# A nanobody against a helical site on ribosomal RNA large subunit methyltransferase H

A surface that mixes charged and nonpolar side chains poses a chemical problem: a binder gains by covering the nonpolar groups, but pays for any charge that it takes out of water without supplying a partner. Here glutamate and lysine lay beside leucine, valine and phenylalanine on a mostly helical face of ribosomal RNA large subunit methyltransferase H from Streptococcus pyogenes serotype M3.

Target sequence: MKVKLICVGKLKERYLKDGISEYQKRLSRFCQFEMIELTDERTPDKASFADNQLIMSKEAQRIHKKIGERDFVIALAIEGKQFPSETFSELISGVTVKGYSTITFIIGGSLGLDSIIKKRANMLMSFGLLTLPHQLMRLVLTEQIYRAFMITKGSPYHK

Starting nanobody (VHH): QVQLQESGGGLVQAGGSLRLSCAASGRTSSLRLMGWFRQAPGKEREFVTAILVRVDLSNYADSVKGRFTISRDNAKNTAYLQMNSLKPEDTAVYYCAGLRSVKKMTTGTVNYWGQGTQVTVSS

This is the structural model for those sequences.
Amino acid sequence: MKVKLICVGKLKERYLKDGISEYQKRLSRFCQFEMIELTDERTPDKASFADNQLIMSKEAQRIHKKIGERDFVIALAIEGKQFPSETFSELISGVTVKGYSTITFIIGGSLGLDSIIKKRANMLMSFGLLTLPHQLMRLVLTEQIYRAFMITKGSPYHK
Amino acid sequence: QVQLQESGGGLVQAGGSLRLSCAASGRTSSLRLMGWFRQAPGKEREFVTAILVRVDLSNYADSVKGRFTISRDNAKNTAYLQMNSLKPEDTAVYYCAGLRSVKKMTTGTVNYWGQGTQVTVSS
């Protein structure tokens, strides 16, 4: 199974880089994990609604180029479904059962995801109603993907 | 352990619709997948559709995509198969199937079978 994580923007904090790197190392035993980091667009100081829509559209075009035609796409969005870790583990396993070989997660930029990406997604997922920095969401998601494999394996890592 | 009981079969004209129900009882918390198979006279039992109980994620045989929809009422431990735009080739005994683990639903992996309900589609 291949797991892709498409992210908009660069990691800037060392603690996030180190944390994500640790979980990527652990994940390599269970799947082909790939993090794809895309350039974000500069947001003008006085961005209009139209400016924001153009920024989101440009980011969406870059994201779309990295999505495989046969990928099962999970986009992170506040309106998405929330899952307990056990249920998220069943989702990851179930995607394989349904014949997908690649799961692609998408975390958008600071303005969120363009609707065209949400329409392409097979599922929208949420970590809840709290606003989190997108770079911290990468770490949390990477850890939850690792936890999902540990649940399937029956590891004491998950209690 | 788990008992599956189908209902809702019958005779319907081509182009018509029918809704099947599968009620699960017993240790229903053990079910991870529910689904439907069908068997036409003289043919092998074939996969129609399955749903992951906890995630509401489903898949369909190519022959029924766009016409059939599986759903589930978790409070009633019941799966439903909405069959639209029925064709004479959909005529079969329809079997509810249950699986205790997340793996491909095949006749060899299914843990629990219902008794079957007849669906007949007249031309």

All structures and changes in binding described here were computed rather than measured. Each design was made from, and compared with, the parent sequence, meaning the best one up to that point. Numbering is sequential along each chain and follows no antibody scheme.

## Nonpolar contacts of CDR2 and the edge of CDR3

The Val55Thr variant fell far short of the parent sequence in predicted binding. Val55, in the binder's CDR2, had rested against target Leu91, and with threonine there the nanobody could not be placed reliably. The two side chains are nearly the same shape, so the likely cost was a hydroxyl in a nonpolar contact.

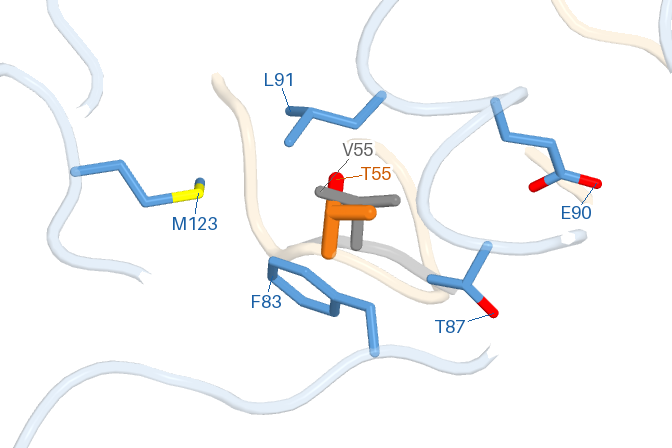
Val55Thr near target Thr87, Glu90 and Leu91, with the old side chain in gray, the new one in orange and target residues in blue. Only one of the repeated predictions is pictured each time, with dashes for its possible hydrogen bonds; the text counts only contacts that most of the models share.

For the binder carrying Lys103Phe, the modelled association was strongly disfavored relative to the parent sequence. Lys103 in CDR3 had only grazed target Val97, yet the variant had no dependable binding geometry. So slight a contact did not explain so large a loss.

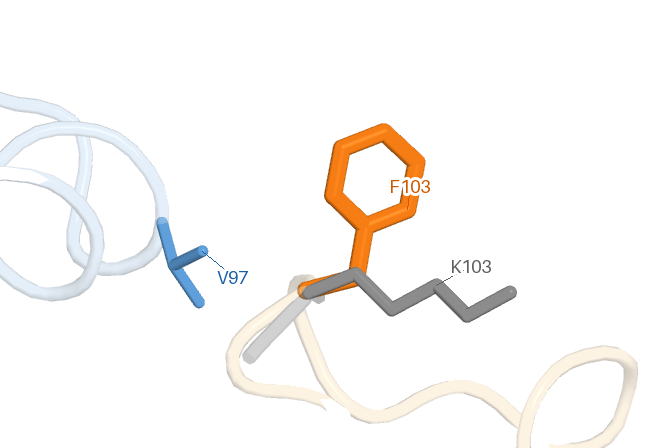
Lys103Phe beside target Val97, with the variant laid onto the earlier design's pose.

The predicted effect of Leu52Val+Leu57Met on affinity was beneficial, and this design became the parent sequence. Both positions lay in CDR2. Leu52 had sat against target Gly94, whereas the shorter valine only brushed Glu90 and Gly94. Met57 kept leucine's contacts with target Phe72, Val95 and Lys98 and also reached Gly94. Glycine leaves a helix's backbone exposed, and flexible methionine may have covered that spot as residue 52 withdrew, but neither mutation could be credited alone.

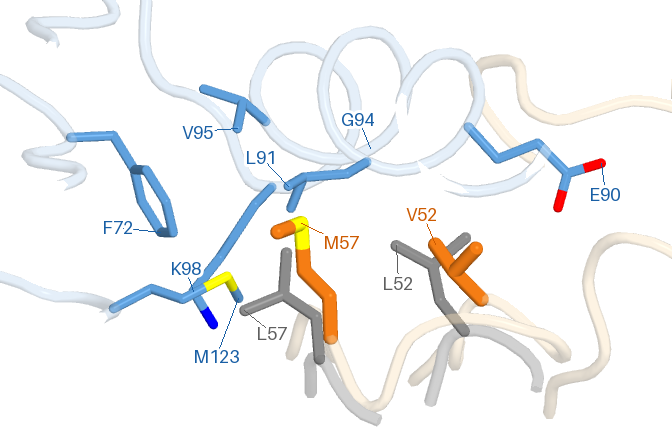
Leu52Val+Leu57Met among target Phe72, Glu90, Gly94, Val95 and Lys98.

## Around target Glu90

The Arg32His form of the binder was predicted to grip the target far less tightly than the parent sequence. Arg32 in CDR1 had formed a salt bridge with target Glu90, and no convincing complex emerged with histidine. Being shorter and mostly uncharged at neutral pH, histidine was probably a poor partner for the carboxylate.

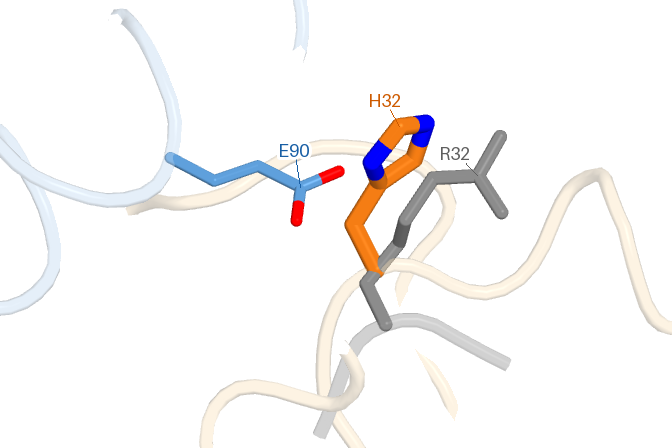
Arg32His beside target Glu90.

In computed binding, the Arg54Asn variant underperformed the parent sequence. Arg54 in CDR2 had made its own salt bridge to target Glu90, which asparagine replaced with a hydrogen bond. The neutral amide still reached the same partner, but apparently did not make up for the charge pairing.

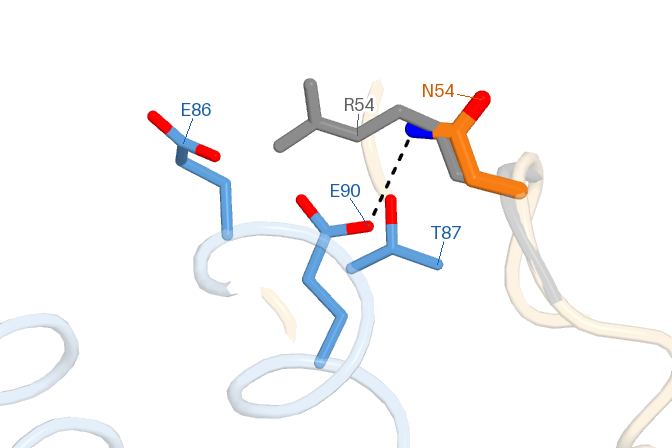
Arg54Asn near target Glu86, Thr87 and Glu90.

With Arg32Thr, association was predicted to be much less favorable than for the parent sequence. In place of a complex with a salt bridge from CDR1 to target Glu90, there was only an uncertain placement. Threonine, like histidine, lacks arginine's reach and steady positive charge, which suggested that one or both mattered here.

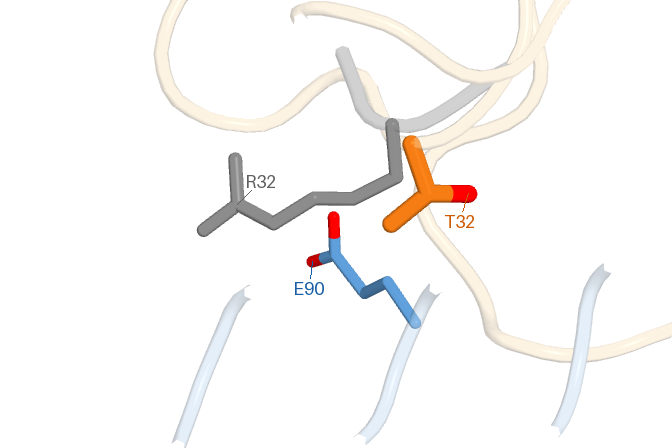
Arg32Thr beside target Glu90, with the variant superimposed on the earlier design's pose.

The expected effect of Arg54Phe on affinity was severely detrimental. The binder gave up the Arg54 salt bridge to target Glu90 and had no well-defined position on the target. Phenylalanine can offer a carboxylate neither a charge nor a conventional hydrogen bond, which may be why the loss was larger than with asparagine.

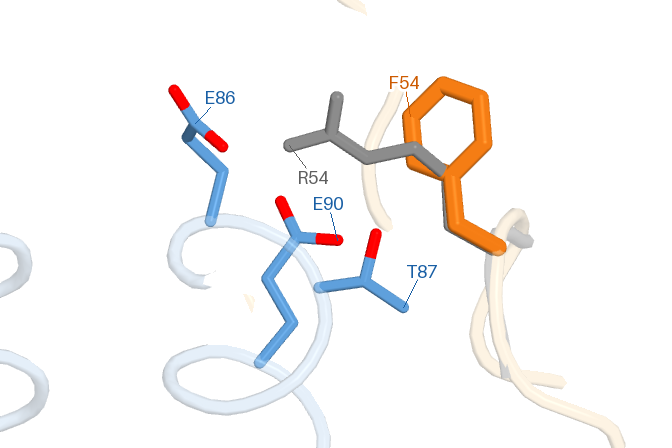
Arg54Phe near target Glu86, Thr87 and Glu90.

## CDR2 along the target helix

The Arg54Ser+Met57Asn form was modelled as holding the target much less tightly than the parent sequence. Arg54 had paired with target Glu90, and Met57 had covered Phe72, Gly94, Val95 and Lys98. With small polar residues at both positions, no trustworthy arrangement was found. The lost charge, the lost nonpolar surface or both could have been responsible.

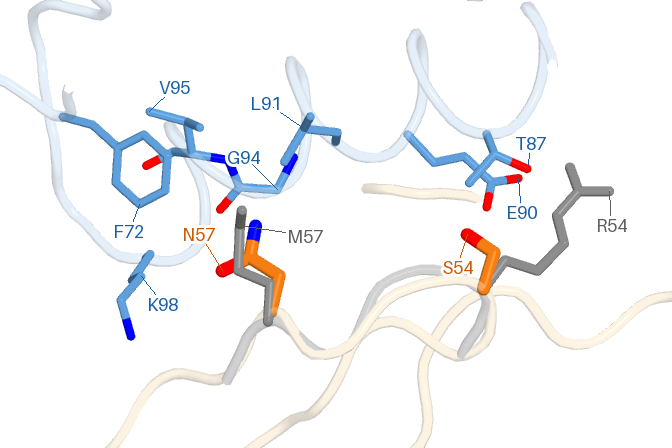
Arg54Ser+Met57Asn laid onto the earlier design's pose, near target Phe72, Glu90, Gly94, Val95 and Lys98.

Val55Thr, now made alongside Val52 and Met57, again left predicted binding far below that of the parent sequence. Valine had still been lying against target Leu91, and the threonine variant again lacked a reliable fit. The same result in both backgrounds supported the inference that this contact needed to stay nonpolar.

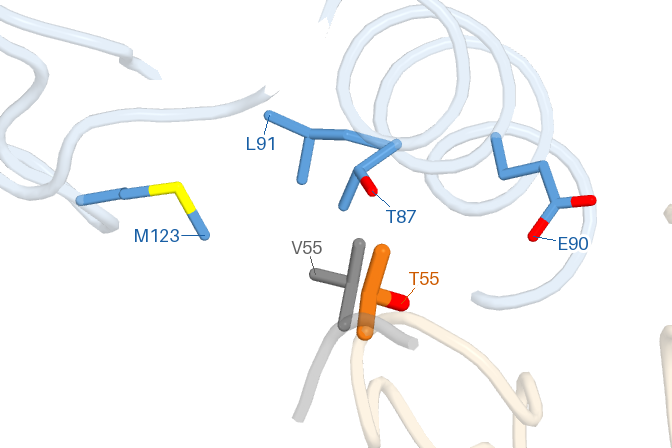
Val55Thr near target Thr87, Glu90, Leu91 and Met123.

For the binder carrying Asn59Val, the computed association was favored over the parent sequence, and the mutation was carried forward. Asn59 in CDR2 had hydrogen-bonded to the backbone of target Val97 and leaned on Lys98. Valine kept only the Lys98 contact. Lysine has a long hydrocarbon stem beneath its charge, which plausibly suited valine, while the hydrogen bond may have been worth little more than one to water.

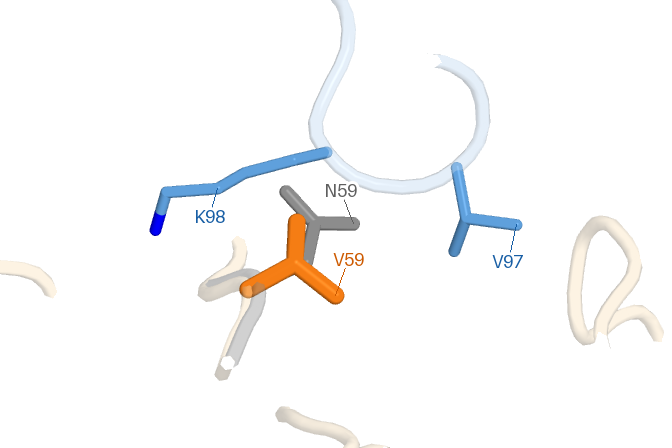
Asn59Val beside target Val97 and Lys98.

## Target Glu90 and the Phe72 patch

No effect on affinity was expected from Arg32Lys+Arg54Tyr, and the parent sequence stayed as it was. Both arginines had formed salt bridges with target Glu90. Lys32 preserved its bridge and also lay against the glutamate, while Tyr54 only skimmed target Thr87 and Glu90.

This fitted a need for positive charge at binder position 32. It also showed that Arg54 could be replaced in at least one setting, despite the earlier losses. The added contact from lysine may have compensated, or tyrosine's hydroxyl may have suited these polar surroundings better than a bare ring, but neither mutation was tried alone.

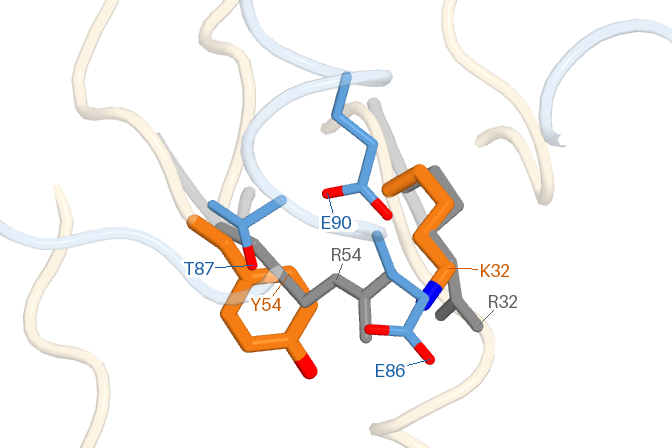
Arg32Lys+Arg54Tyr near target Glu86, Thr87 and Glu90.

The Met57Leu form was predicted to grip the target about as tightly as the parent sequence, so methionine was retained. In that parent, Met57 contacted target Phe72, Leu91, Gly94, Val95 and Lys98, and leucine kept all but Leu91. Either nonpolar side chain seemed to serve this patch, which cautioned against assigning the earlier gain from Leu52Val+Leu57Met to methionine.

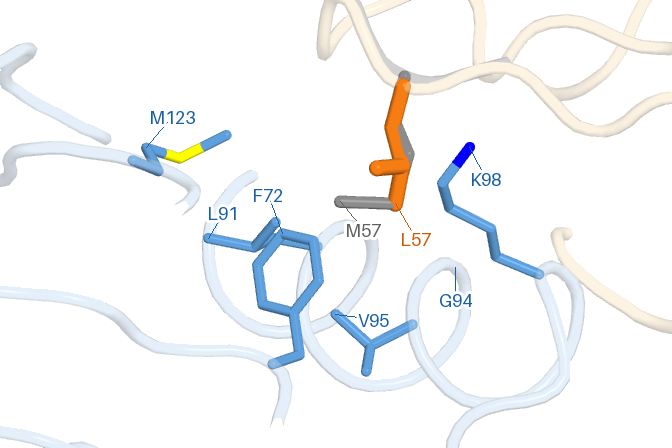
Met57Leu among target Phe72, Leu91, Gly94, Val95 and Lys98.

## The helix face from Glu90 to Lys98

The Val59Asn+Val102Ile variant underperformed the parent sequence by a wide margin in modelled binding. Val59 had lain against target Lys98, and Val102 in CDR3 against Glu90 and Ser93; the variant's contacts could not be assigned with confidence. Restoring Asn59 undid an earlier gain, but previous designs had formed a defined complex with that asparagine. Crowding by the larger isoleucine was therefore a plausible contributor, though its effect was not isolated.

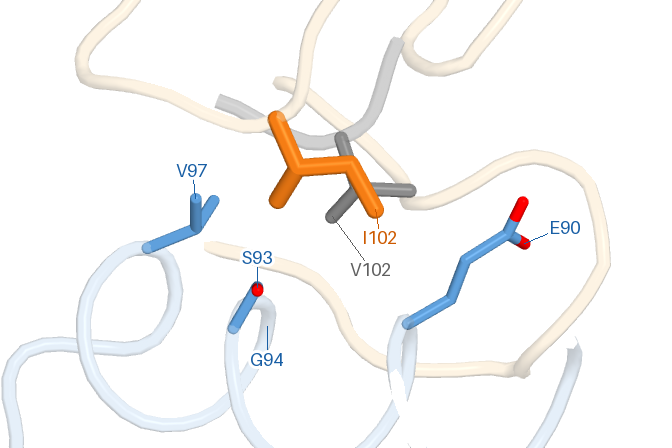
Val102Ile near target Glu90, Ser93, Gly94 and Val97.

When Arg32His was repeated in the parent sequence containing Val59, the predicted association was again strongly disfavored. This time the complex was defined, with histidine resting against target Glu90 and hydrogen-bonding to it in place of the salt bridge. Touching the glutamate was apparently not enough: of the residues tried here, only positively charged arginine and lysine appeared in designs that held up.

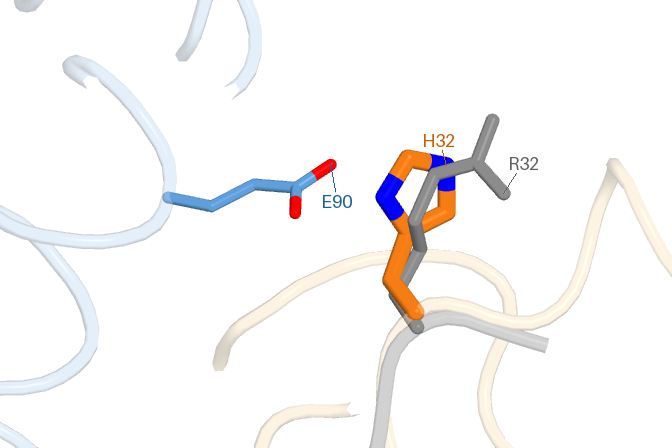
Arg32His next to target Glu90.

The computed effect of Val52Asn on affinity was highly detrimental. Val52 had made only glancing contact with target Glu90 and Gly94, yet the asparagine variant found no clear seat on the target. Those contacts did not account for the loss, although a polar amide might have been costly to shield from water or might have altered the shape of CDR2.

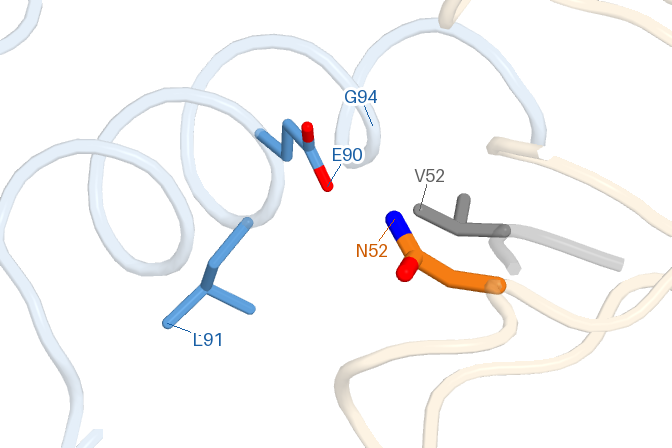
Val52Asn near target Glu90, Leu91 and Gly94.

## The rim of the interface

The Asp56Gly form was predicted to grip the target more tightly than the parent sequence, and it became the new parent. Asp56 in CDR2 had scarcely reached target Lys81, and glycine made no persistent contact, so the contacts offered no explanation. Glycine permits backbone angles that other residues resist and may have eased the loop. Removing a negative charge might also have helped on a face bearing glutamates.

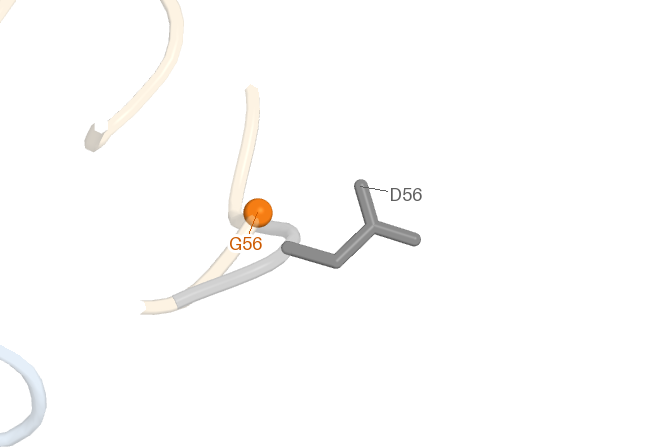
Asp56Gly, with no target residue close enough to be drawn.

The Lys103Pro variant's predicted binding lagged far behind that of the parent sequence. Lys103 had only a faint contact with target Val97, and with proline the binder's placement became uncertain. Proline restricts the backbone, but phenylalanine had also been costly here. Lysine may therefore have mattered indirectly, through its charge or the conformation of CDR3.

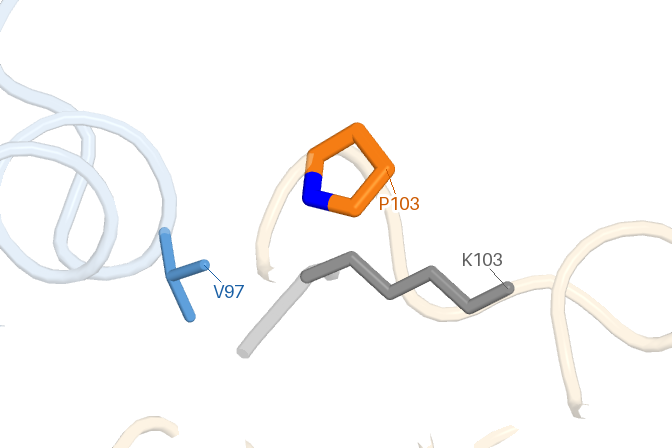
Lys103Pro beside target Val97.

## The whole interface

The best design overall carried Leu52Val+Asp56Gly+Leu57Met+Asn59Val. Its predicted binding was far better than that of the starting nanobody, and its interface was modelled with moderate confidence.

Final sequence: QVQLQESGGGLVQAGGSLRLSCAASGRTSSLRLMGWFRQAPGKEREFVTAIVVRVGMSVYADSVKGRFTISRDNAKNTAYLQMNSLKPEDTAVYYCAGLRSVKKMTTGTVNYWGQGTQVTVSS

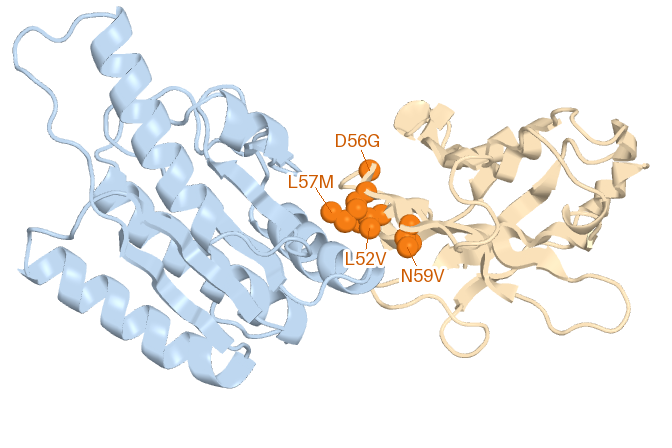
The final complex, with the target in pale blue, the binder in pale orange and the side chains that differ from the start as orange spheres.

The predictions favored a binder that met target Glu90 with positive charge. Binder Arg32 and Arg54 supplied it through salt bridges, and the only alternative that kept pace was Lys32 together with Tyr54.

Along the rest of the helix they favored nonpolar side chains on the binder: Val55 against target Glu90 and Leu91, methionine or leucine at 57 over Phe72, Gly94, Val95 and Lys98, Val59 against Lys98, and Val102 against Glu90 and Ser93. Binder Ser58 added a backbone hydrogen bond to target Lys98. Valine at 52, glycine at 56 and lysine at 103 belonged to the favored sequence despite little or no direct contact.

The mutations to avoid, by the same predictions, were histidine or threonine at 32, a lone neutral replacement of Arg54, polar residues at 52 or 55, and phenylalanine or proline at 103. The combinations Arg54Ser+Met57Asn and Val59Asn+Val102Ile were also strongly disfavored.